Mutating a minibinder against a DUF523 domain-containing protein

The target was a DUF523 domain-containing protein from Psychrobacter.

Target sequence: MVANNAKEALLVSACLLGQRVRYDGGHAQLADNELLTQLRSKFTVIAICPEILGGLATPRPAAEIQQRGGGIEVVDCAGQSVSAAFIKGAEQASIIAQQQQVTRALLKSKSPSCGRGLIYDGSFTSQLCQGDGITVQHLQALGIEVYHEGEIGLLLDDN

Starting minibinder sequence: SYNFFYEVIKELGLDEEEQEIFMEFIHELLANDPEMRRLYSEDPEEFKARFRERFEKYLAEKKQ

The two are predicted to dock like this:
Amino acid sequence: MVANNAKEALLVSACLLGQRVRYDGGHAQLADNELLTQLRSKFTVIAICPEILGGLATPRPAAEIQQRGGGIEVVDCAGQSVSAAFIKGAEQASIIAQQQQVTRALLKSKSPSCGRGLIYDGSFTSQLCQGDGITVQHLQALGIEVYHEGEIGLLLDDN
Amino acid sequence: SYNFFYEVIKELGLDEEEQEIFMEFIHELLANDPEMRRLYSEDPEEFKARFRERFEKYLAEKKQ
């Protein structure tokens, strides 16, 4: 344990840190290394990939959230429901966030797990709609503020 | 709910750098090892035992 470390813990999508956990086997590492360096200087970074923590492999079929009759379902492009895995991953992220006293998260935009405010609409046609990914919904229910990679400046410049 | 991550961190006394290594390792393991993924879902006690053995070895090798 790092002694006297008073840095705030920040939950970060693992793919933004360069881990190859995205559905296509890739990453979404931040292009600006200075931003990543500043994040690690200001925060204790806790990497999570909820889809992996929910038991999904890399690579895996792309998934989108669909509205179905009485609720929300996460469906992959092969037509299989992956809702249970997404929920398990969100629960694991929530447990980690609570145990590490996380109050803020930096999560990958548009993801059916990590997207805040804007996600794909479930048609698999690259159409966006208003909505939150499954993990975002869980974290926000805990009062955790979620930012996406385009909002890193807000995290670095806050009081 | 599964308290595995916190237990490993506390039991091994992982510092901040080692905790980052821990999260990287678990993501890589679950992403790429079908048997460990199966155990993660179906047999958490066996998963924990095998994970700890593999992670301690990995951490020792990484620090050399």
């Amino acid at each position: 344990m790092v002694a006297n470390n008073a840095k705030e813990a920040l939950l970060v999508s693992a793919c933004l840190l360069g881990q190859r956990v995205r559905y296509d086997g890739g990453h979404a590492q931040l292009a600006d290394n200075e931003l990543l360096t500043q994040l690690r200087s200001k925060f204790t970074v806790i990497a999570i990939c909820p889809e992996i923590l929910g038991g999904l492999a890399t690579p895996r079929p792309a998934a989108e959230i669909q509205q179905r009759g009485g609720g929300i379902e996460v469906v992959d492009c092969a037509g299989q429901s992956v809702s249970a895995a997404f929920i398990k991953g969100a629960e694991q992220a929530s447990i980690i966030a609570q145990q590490q006293q996380v109050t803020r998260a930096l999560l990958k935009s548009k993801s059916p797990s990590c997207g805040r405010g804007l996600i794909y609409d479930g048609s698999f046609t690259s159409q966006l709609c208003q909505g939150d990914g499954i993990t975002v919904q869980h974290l926000q229910a805990l009062g955790i503020e979620v930012y996406h990679e385009g909002e890193i400046g807000l995290l670095l410049d806050d009081n | 709910s599964y308290n595995f991550f916190y237990e490993v961190i506390k039991e091994l006394g992982l510092d901040e750098e080692e905790q980052e290594i821990f999260m990287e390792f678990i993501h890589e393991l679950l992403a790429n090892d079908p048997e460990m993924r199966r155990l993660y879902s179906e047999d958490p006690e066996e998963f924990k035992a095998r994970f700890r053995e593999r992670f301690e070895k990995y951490l020792a090798e990484k620090k050399q």

All structures and changes in binding described here were computed, not measured.

The first design mutated binder Gln19, in helix 2, to Thr, and predicted binding was essentially unchanged. The glutamine had only grazed target Gln100. The binder settled into a different pose, where the threonine just as lightly touched target Lys110 and Leu128. New salt bridges elsewhere brought no net advantage, so the starting design remained the running best.

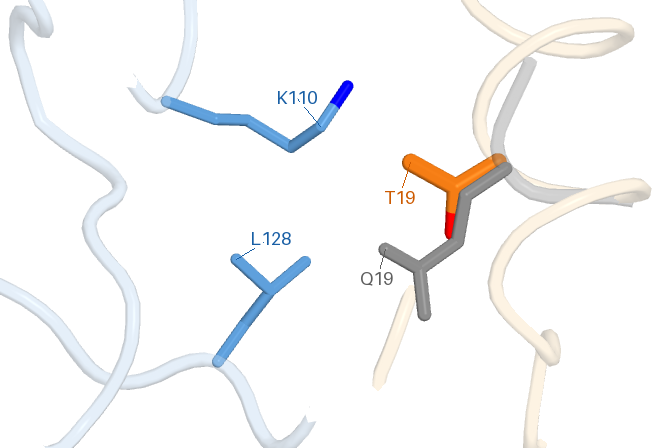
Binder Gln19 (gray) to Thr (orange), with target Lys110 and Leu128 (blue) and the old binder laid onto the new pose. Here and below, any dashes link polar atoms that lie close in one sampled model; the discussion ignores those that don't recur across predictions.

Mutating binder Glu56, in helix 4, to Leu improved predicted binding. Neither side chain kept up a contact with the target, but the pose shifted: in helix 3, binder Arg37 gained packing against target Gly55 and Leu56, and binder Tyr40 against that same glycine. The effect was presumably indirect, perhaps through how the binder's helices sat together. This design became the running best.

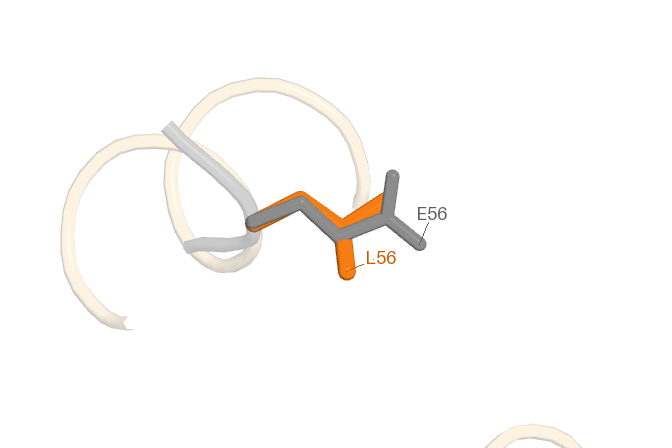
Binder Glu56 to Leu, with no target residue near enough to draw.

With binder Tyr40 changed to Asp, predicted binding was greatly reduced, and no reliable complex emerged. The tyrosine had lain against target Leu53, Gly55 and Lys88 and hydrogen-bonded to the Leu53 backbone. A short, charged aspartate probably could neither cover that surface nor reach the backbone.

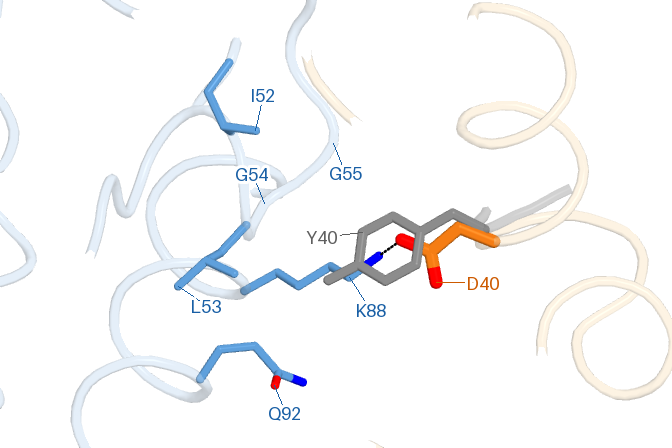
Binder Tyr40 to Asp, with target Ile52 through Gly55, Lys88 and Gln92.

Changing binder Arg37 to Pro sharply reduced predicted binding. The arginine had rested along the target loop at Gly55, Leu56 and Ala57, whereas the mutant could not be placed with confidence. Proline both removes the long side chain and lacks the backbone NH that a helix uses, so distortion of helix 3 may have added to the loss.

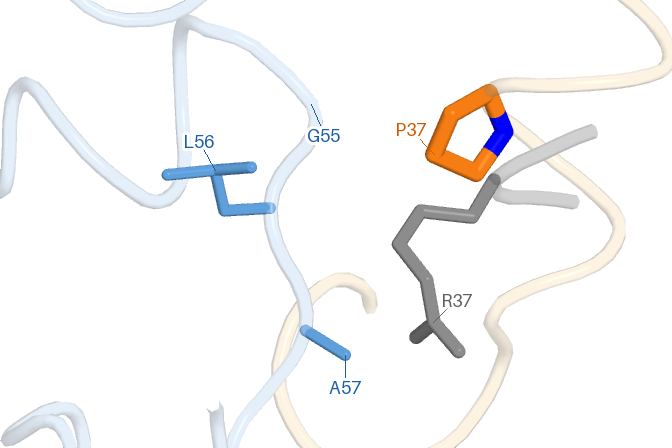
Binder Arg37 to Pro, laid onto the earlier pose, with target Gly55, Leu56 and Ala57.

The next design took binder Tyr6, in helix 1, to Phe, and predicted binding improved. Tyrosine had packed only against target Gln99, while phenylalanine also reached Ile95, Ile96 and Gln100 on the same target helix. Without a hydroxyl needing water or a polar partner, the ring could probably settle more easily against the isoleucines. Phe6 joined Leu56 in the running best.

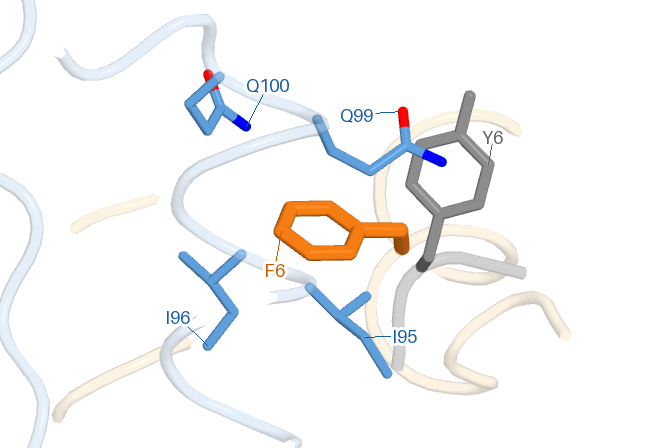
Binder Tyr6 to Phe, with target Ile95, Ile96, Gln99 and Gln100.

When binder Leu30, in helix 2, became Phe, predicted binding was greatly reduced. Leucine had sat against target Ile52, and the mutant found no convincing pose. Both side chains are hydrophobic, so the likely trouble was fitting a larger, rigid ring among the neighbors it had in this design.

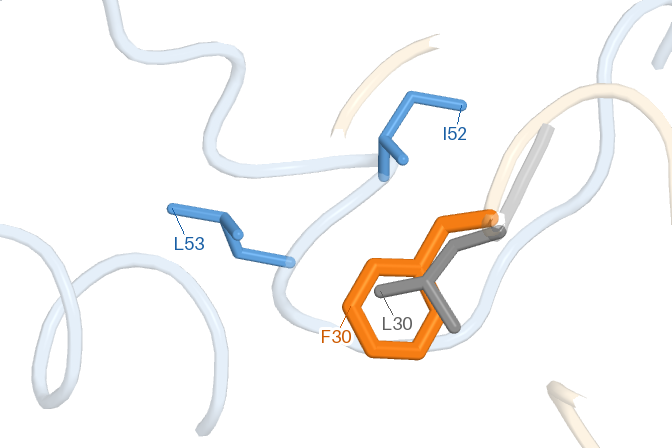
Binder Leu30 to Phe, laid onto the earlier pose, with target Ile52 and Leu53.

A design combining binder Ser1 to Leu, Gln19 to Arg and His27 to Trp had greatly reduced predicted binding and no dependable pose. Ser1 and Gln19 had hardly met the target. His27, however, had nestled among target Ala14, Ala47, Ile48, Cys49, Ile52 and Leu53, hydrogen-bonding to target Gln19 and the Cys49 backbone. Crowding by tryptophan is a plausible cause, though the mutations were not separated.

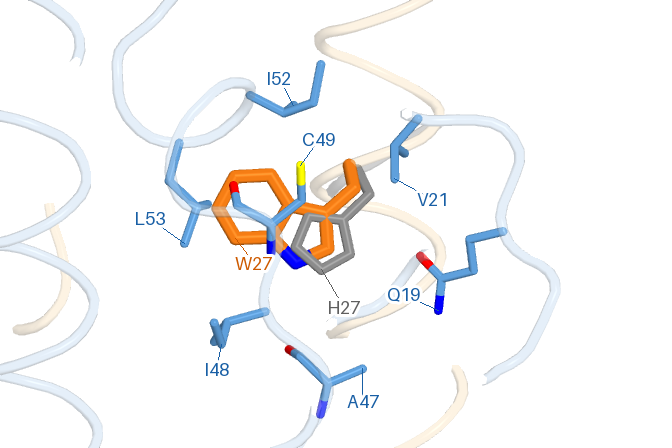
Binder His27 to Trp, laid onto the earlier pose, with target residues including Gln19, Cys49, Ile52 and Leu53.

Binder Glu20 to Thr, in helix 2, reduced predicted binding. Glutamate had formed a salt bridge with target Arg40, while the short, neutral threonine merely brushed target Thr44 and Val45. Binder Phe6 also lost target Ile96, and contacts with target Gln19 fell away, suggesting that the bridge had steadied the wider interface.

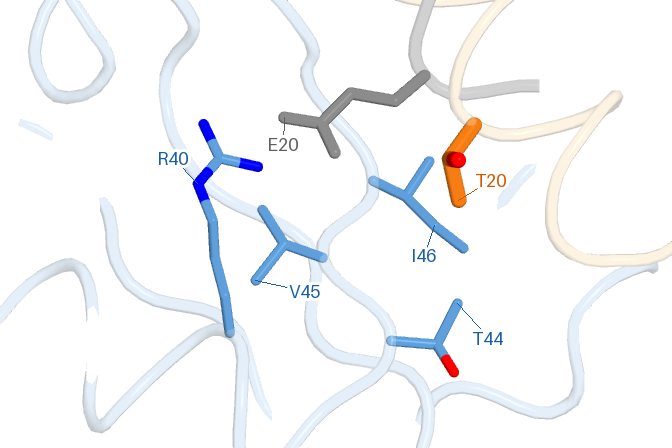
Binder Glu20 to Thr, with target Arg40, Thr44, Val45 and Ile46.

Together, binder Ser1 to Ile, Phe6 to Met and Tyr40 to Glu reduced predicted binding by a wide margin. Ile1 made no lasting contact, and Met6 kept only target Gln99 of the ring's former partners. Glu40 formed a salt bridge with target Lys88 but gave up target Leu53 and Gly55. The new charge pair apparently could not make up for the lost aromatic packing, although no single mutation could be blamed.

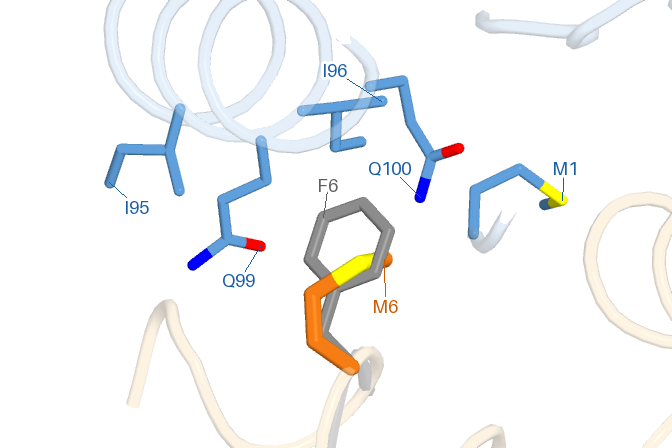
Binder Phe6 to Met, with target Met1, Ile95, Ile96, Gln99 and Gln100.

Binder His27 to Gly, Leu30 to Phe and Ser41 to Asp came next, and predicted binding improved. The pose shifted. In place of the histidine's many contacts, Gly27 made a backbone-to-backbone hydrogen bond with target Thr58. Position 30 moved from target Ile52 onto target Gly55, Leu56 and Ala57, and Asp41 turned a faint touch on target Lys88 into a salt bridge. Binder Glu16 took over from Glu20 as the partner of target Arg40.

Phe30 alone had greatly reduced predicted binding, so its effect depended on the accompanying mutations. One reading is that removing the histidine let helix 2 approach the target loop and gave the ring a new resting place. All three mutations were carried into the running best.

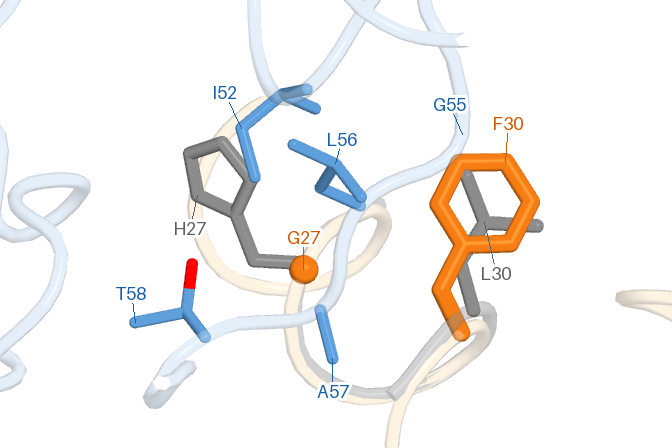
Binder His27 to Gly and Leu30 to Phe, with target Ile52 and Gly55 through Thr58 and the old binder laid onto the new pose.

After binder Tyr2 to Thr, Phe6 to Tyr and Met23 to Gln, predicted binding was greatly reduced and the binder's placement became uncertain. Tyr2 had been peripheral, but Phe6 had packed against target Ile46, Ile96 and Gln100, and Met23, in helix 2, against target Gln19 and Cys49. Making both packing residues more polar may have weakened two patches at once.

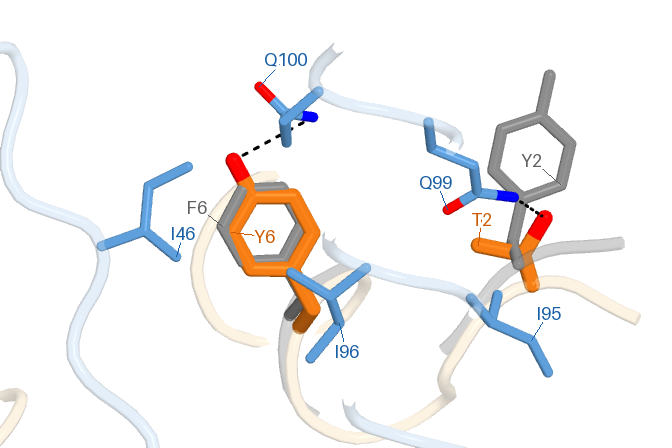
Binder Phe6 to Tyr and Tyr2 to Thr, with target Ile46, Ile95, Ile96, Gln99 and Gln100.

Combining binder Asn3 to Glu, Gly27 to Gln and Tyr40 to Phe sharply reduced predicted binding, leaving no trustworthy pose. Each original residue had made a hydrogen bond: Asn3 to target Gln92, Gly27 to target Thr58, and Tyr40 to target Leu53. Glutamine may have obstructed the close backbone approach that glycine allowed, but any of the three could have contributed.

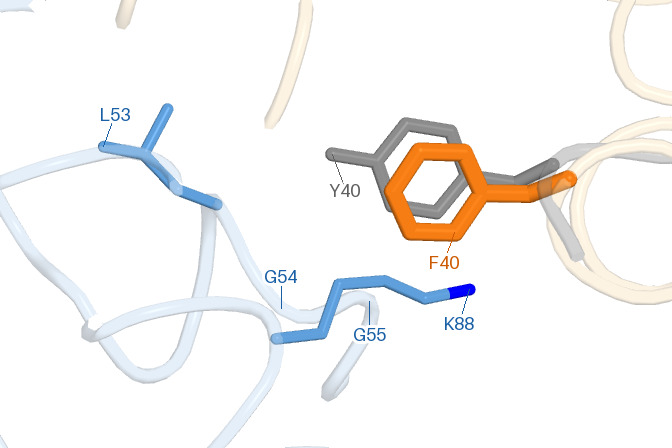
Binder Tyr40 to Phe, with target Leu53, Gly54, Gly55 and Lys88.

In the design with binder Ser1 to Asn, Tyr40 to Phe and Leu56 back to Glu, predicted binding was greatly reduced. Position 1 remained marginal and position 56 still had no steady target contact. Phe40 lay against target Gly54, Gly55 and Lys88 without the tyrosine's hydrogen bonds, and binder Phe6 lost target Ile96. Both the missing hydroxyl and the reversal of an earlier gain were plausible contributors.

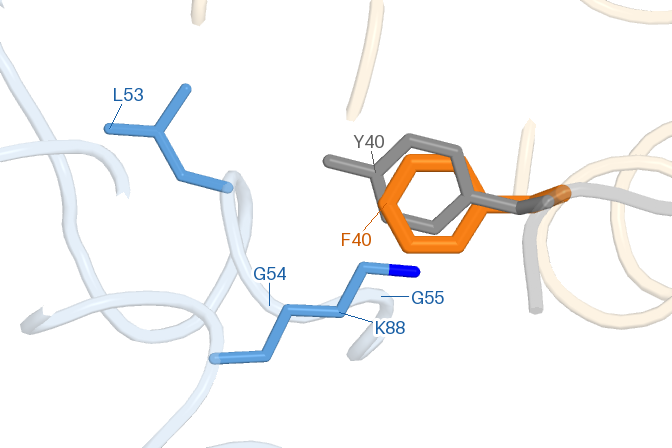
Binder Tyr40 to Phe, beside target Leu53 through Gly55 and Lys88.

Binder Phe6 to Tyr, Val8 to Phe and Ala31 to Gly together reduced predicted binding. Tyr6 gained a hydrogen bond to target Gln100 but lost target Ile46. Position 8 stayed off the interface, and position 31 only skimmed it before and after. The result fit the earlier preference for Phe6, though a bulkier residue 8 or a helix-loosening glycine could also have mattered.

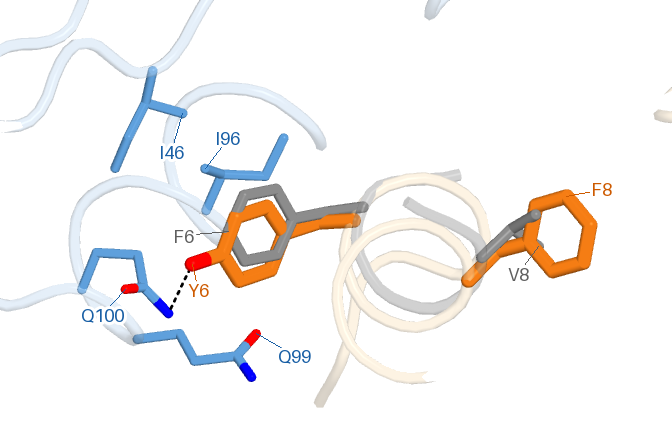
Binder Phe6 to Tyr and Val8 to Phe, with target Ile46, Ile96, Gln99 and Gln100.

Mutating binder Leu59, in helix 4, to Tyr left predicted binding about the same. Neither residue engaged the target, and the loss of packing between binder Met23 and target Cys49 carried no evident cost. The mutation was not kept.

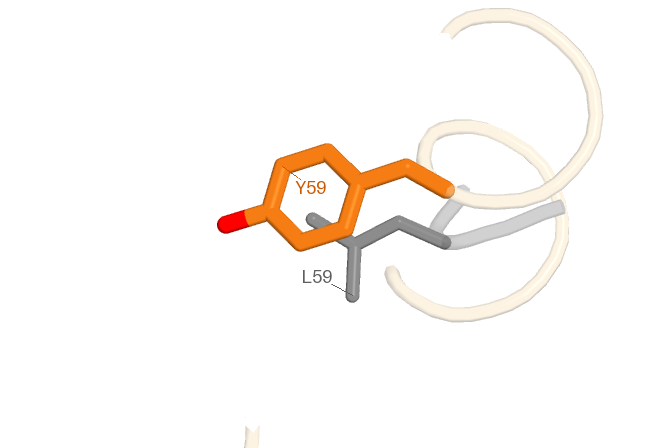
Binder Leu59 to Tyr, with no target residue near enough to draw.

With binder Leu12, in helix 1, changed to Glu, predicted binding was practically unchanged. This position had no steady target contact in either form. Elsewhere, binder Glu20 regained its salt bridge with target Arg40 while packing against target Gln19 was lost, changes that may have offset each other. The running best stayed as it was.

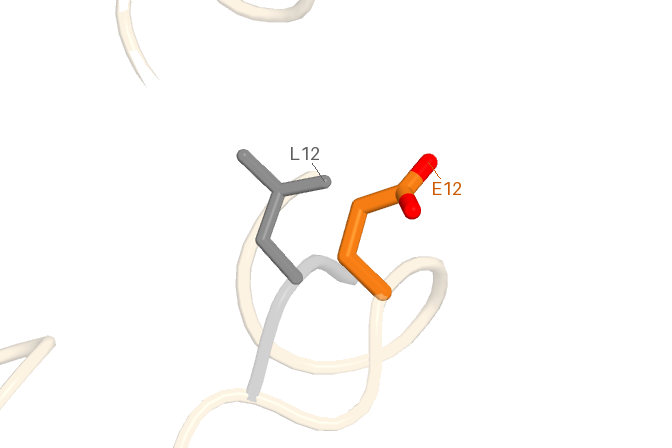
Binder Leu12 to Glu, with no target residue close enough to show.

Binder Tyr40 to Phe, on its own, reduced predicted binding. The ring still packed, against target Gly54, Gly55 and Lys88, but the hydrogen bond to the target Leu53 backbone disappeared, as did the one from the binder's backbone to Lys88. Because the two side chains differ only by a hydroxyl, this design isolated that group's value. The larger losses in the two combinations containing Phe40 therefore probably owed something to their other mutations.

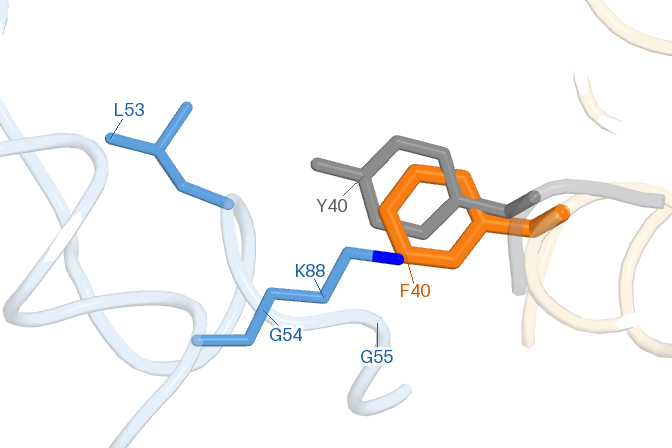
Binder Tyr40 to Phe, shown with target Leu53, Gly54, Gly55 and Lys88.

When binder Glu28, in helix 2, became Arg, predicted binding was reduced. Both side chains only grazed target Thr58. Binder Glu20 and Met23 lost packing against target Gln19 but gained other interactions, so the contacts did not clearly explain the result.

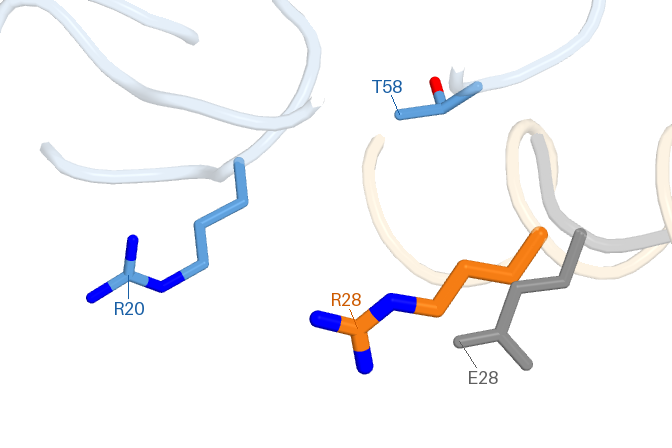
Binder Glu28 to Arg, with target Arg20 and Thr58.

The best design overall carried Tyr6 to Phe, His27 to Gly, Leu30 to Phe, Ser41 to Asp and Glu56 to Leu. Its predicted binding was greatly improved over the start, and its interface was modelled with confidence.

Final sequence: SYNFFFEVIKELGLDEEEQEIFMEFIGELFANDPEMRRLYDEDPEEFKARFRERFLKYLAEKKQ

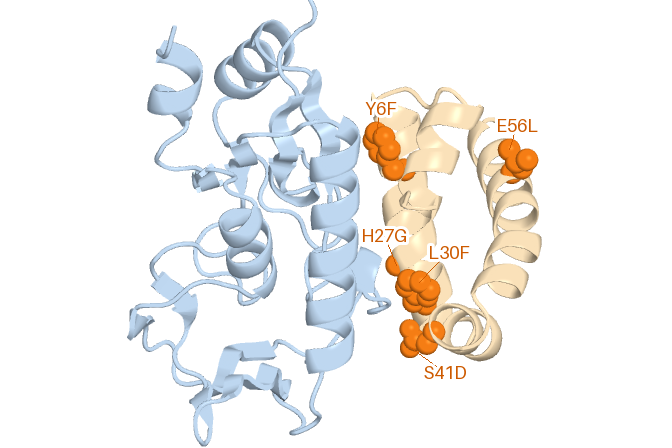
The whole final complex, with the target pale blue, the binder pale orange and the side chains that differ from the start as orange spheres.

Against this target, the predictions favored two different aromatic anchors. Binder position 40 did best as tyrosine, covering target Leu53, Gly55 and Lys88 while hydrogen-bonding to the Leu53 backbone. Binder position 6 did best as phenylalanine, with no hydroxyl, against the hydrophobic target residues Ile46 and Ile96.

Along the target loop from Gly55 to Thr58, they favored binder Arg37 and a tiny Gly27 paired with a bulky Phe30, a pair that helped as a set with the acidic Asp41 facing target Lys88. An acidic binder residue at 16 or 20, depending on the pose, suited target Arg40. Binder Met23 and Ile26 supplied nonpolar packing at target Cys49 and Ile52, while binder Asn3 and Glu24 hydrogen-bonded to target Gln92 and the Arg20 backbone. Away from the interface, leucine was preferred to glutamate at binder position 56.

The predictions argued against an acid or phenylalanine at binder position 40, proline at 37, arginine at 28, and Phe30 introduced without its companions. Tryptophan or glutamine at 27 and glutamine at 23 also looked unfavorable, though they were tried only alongside other mutations.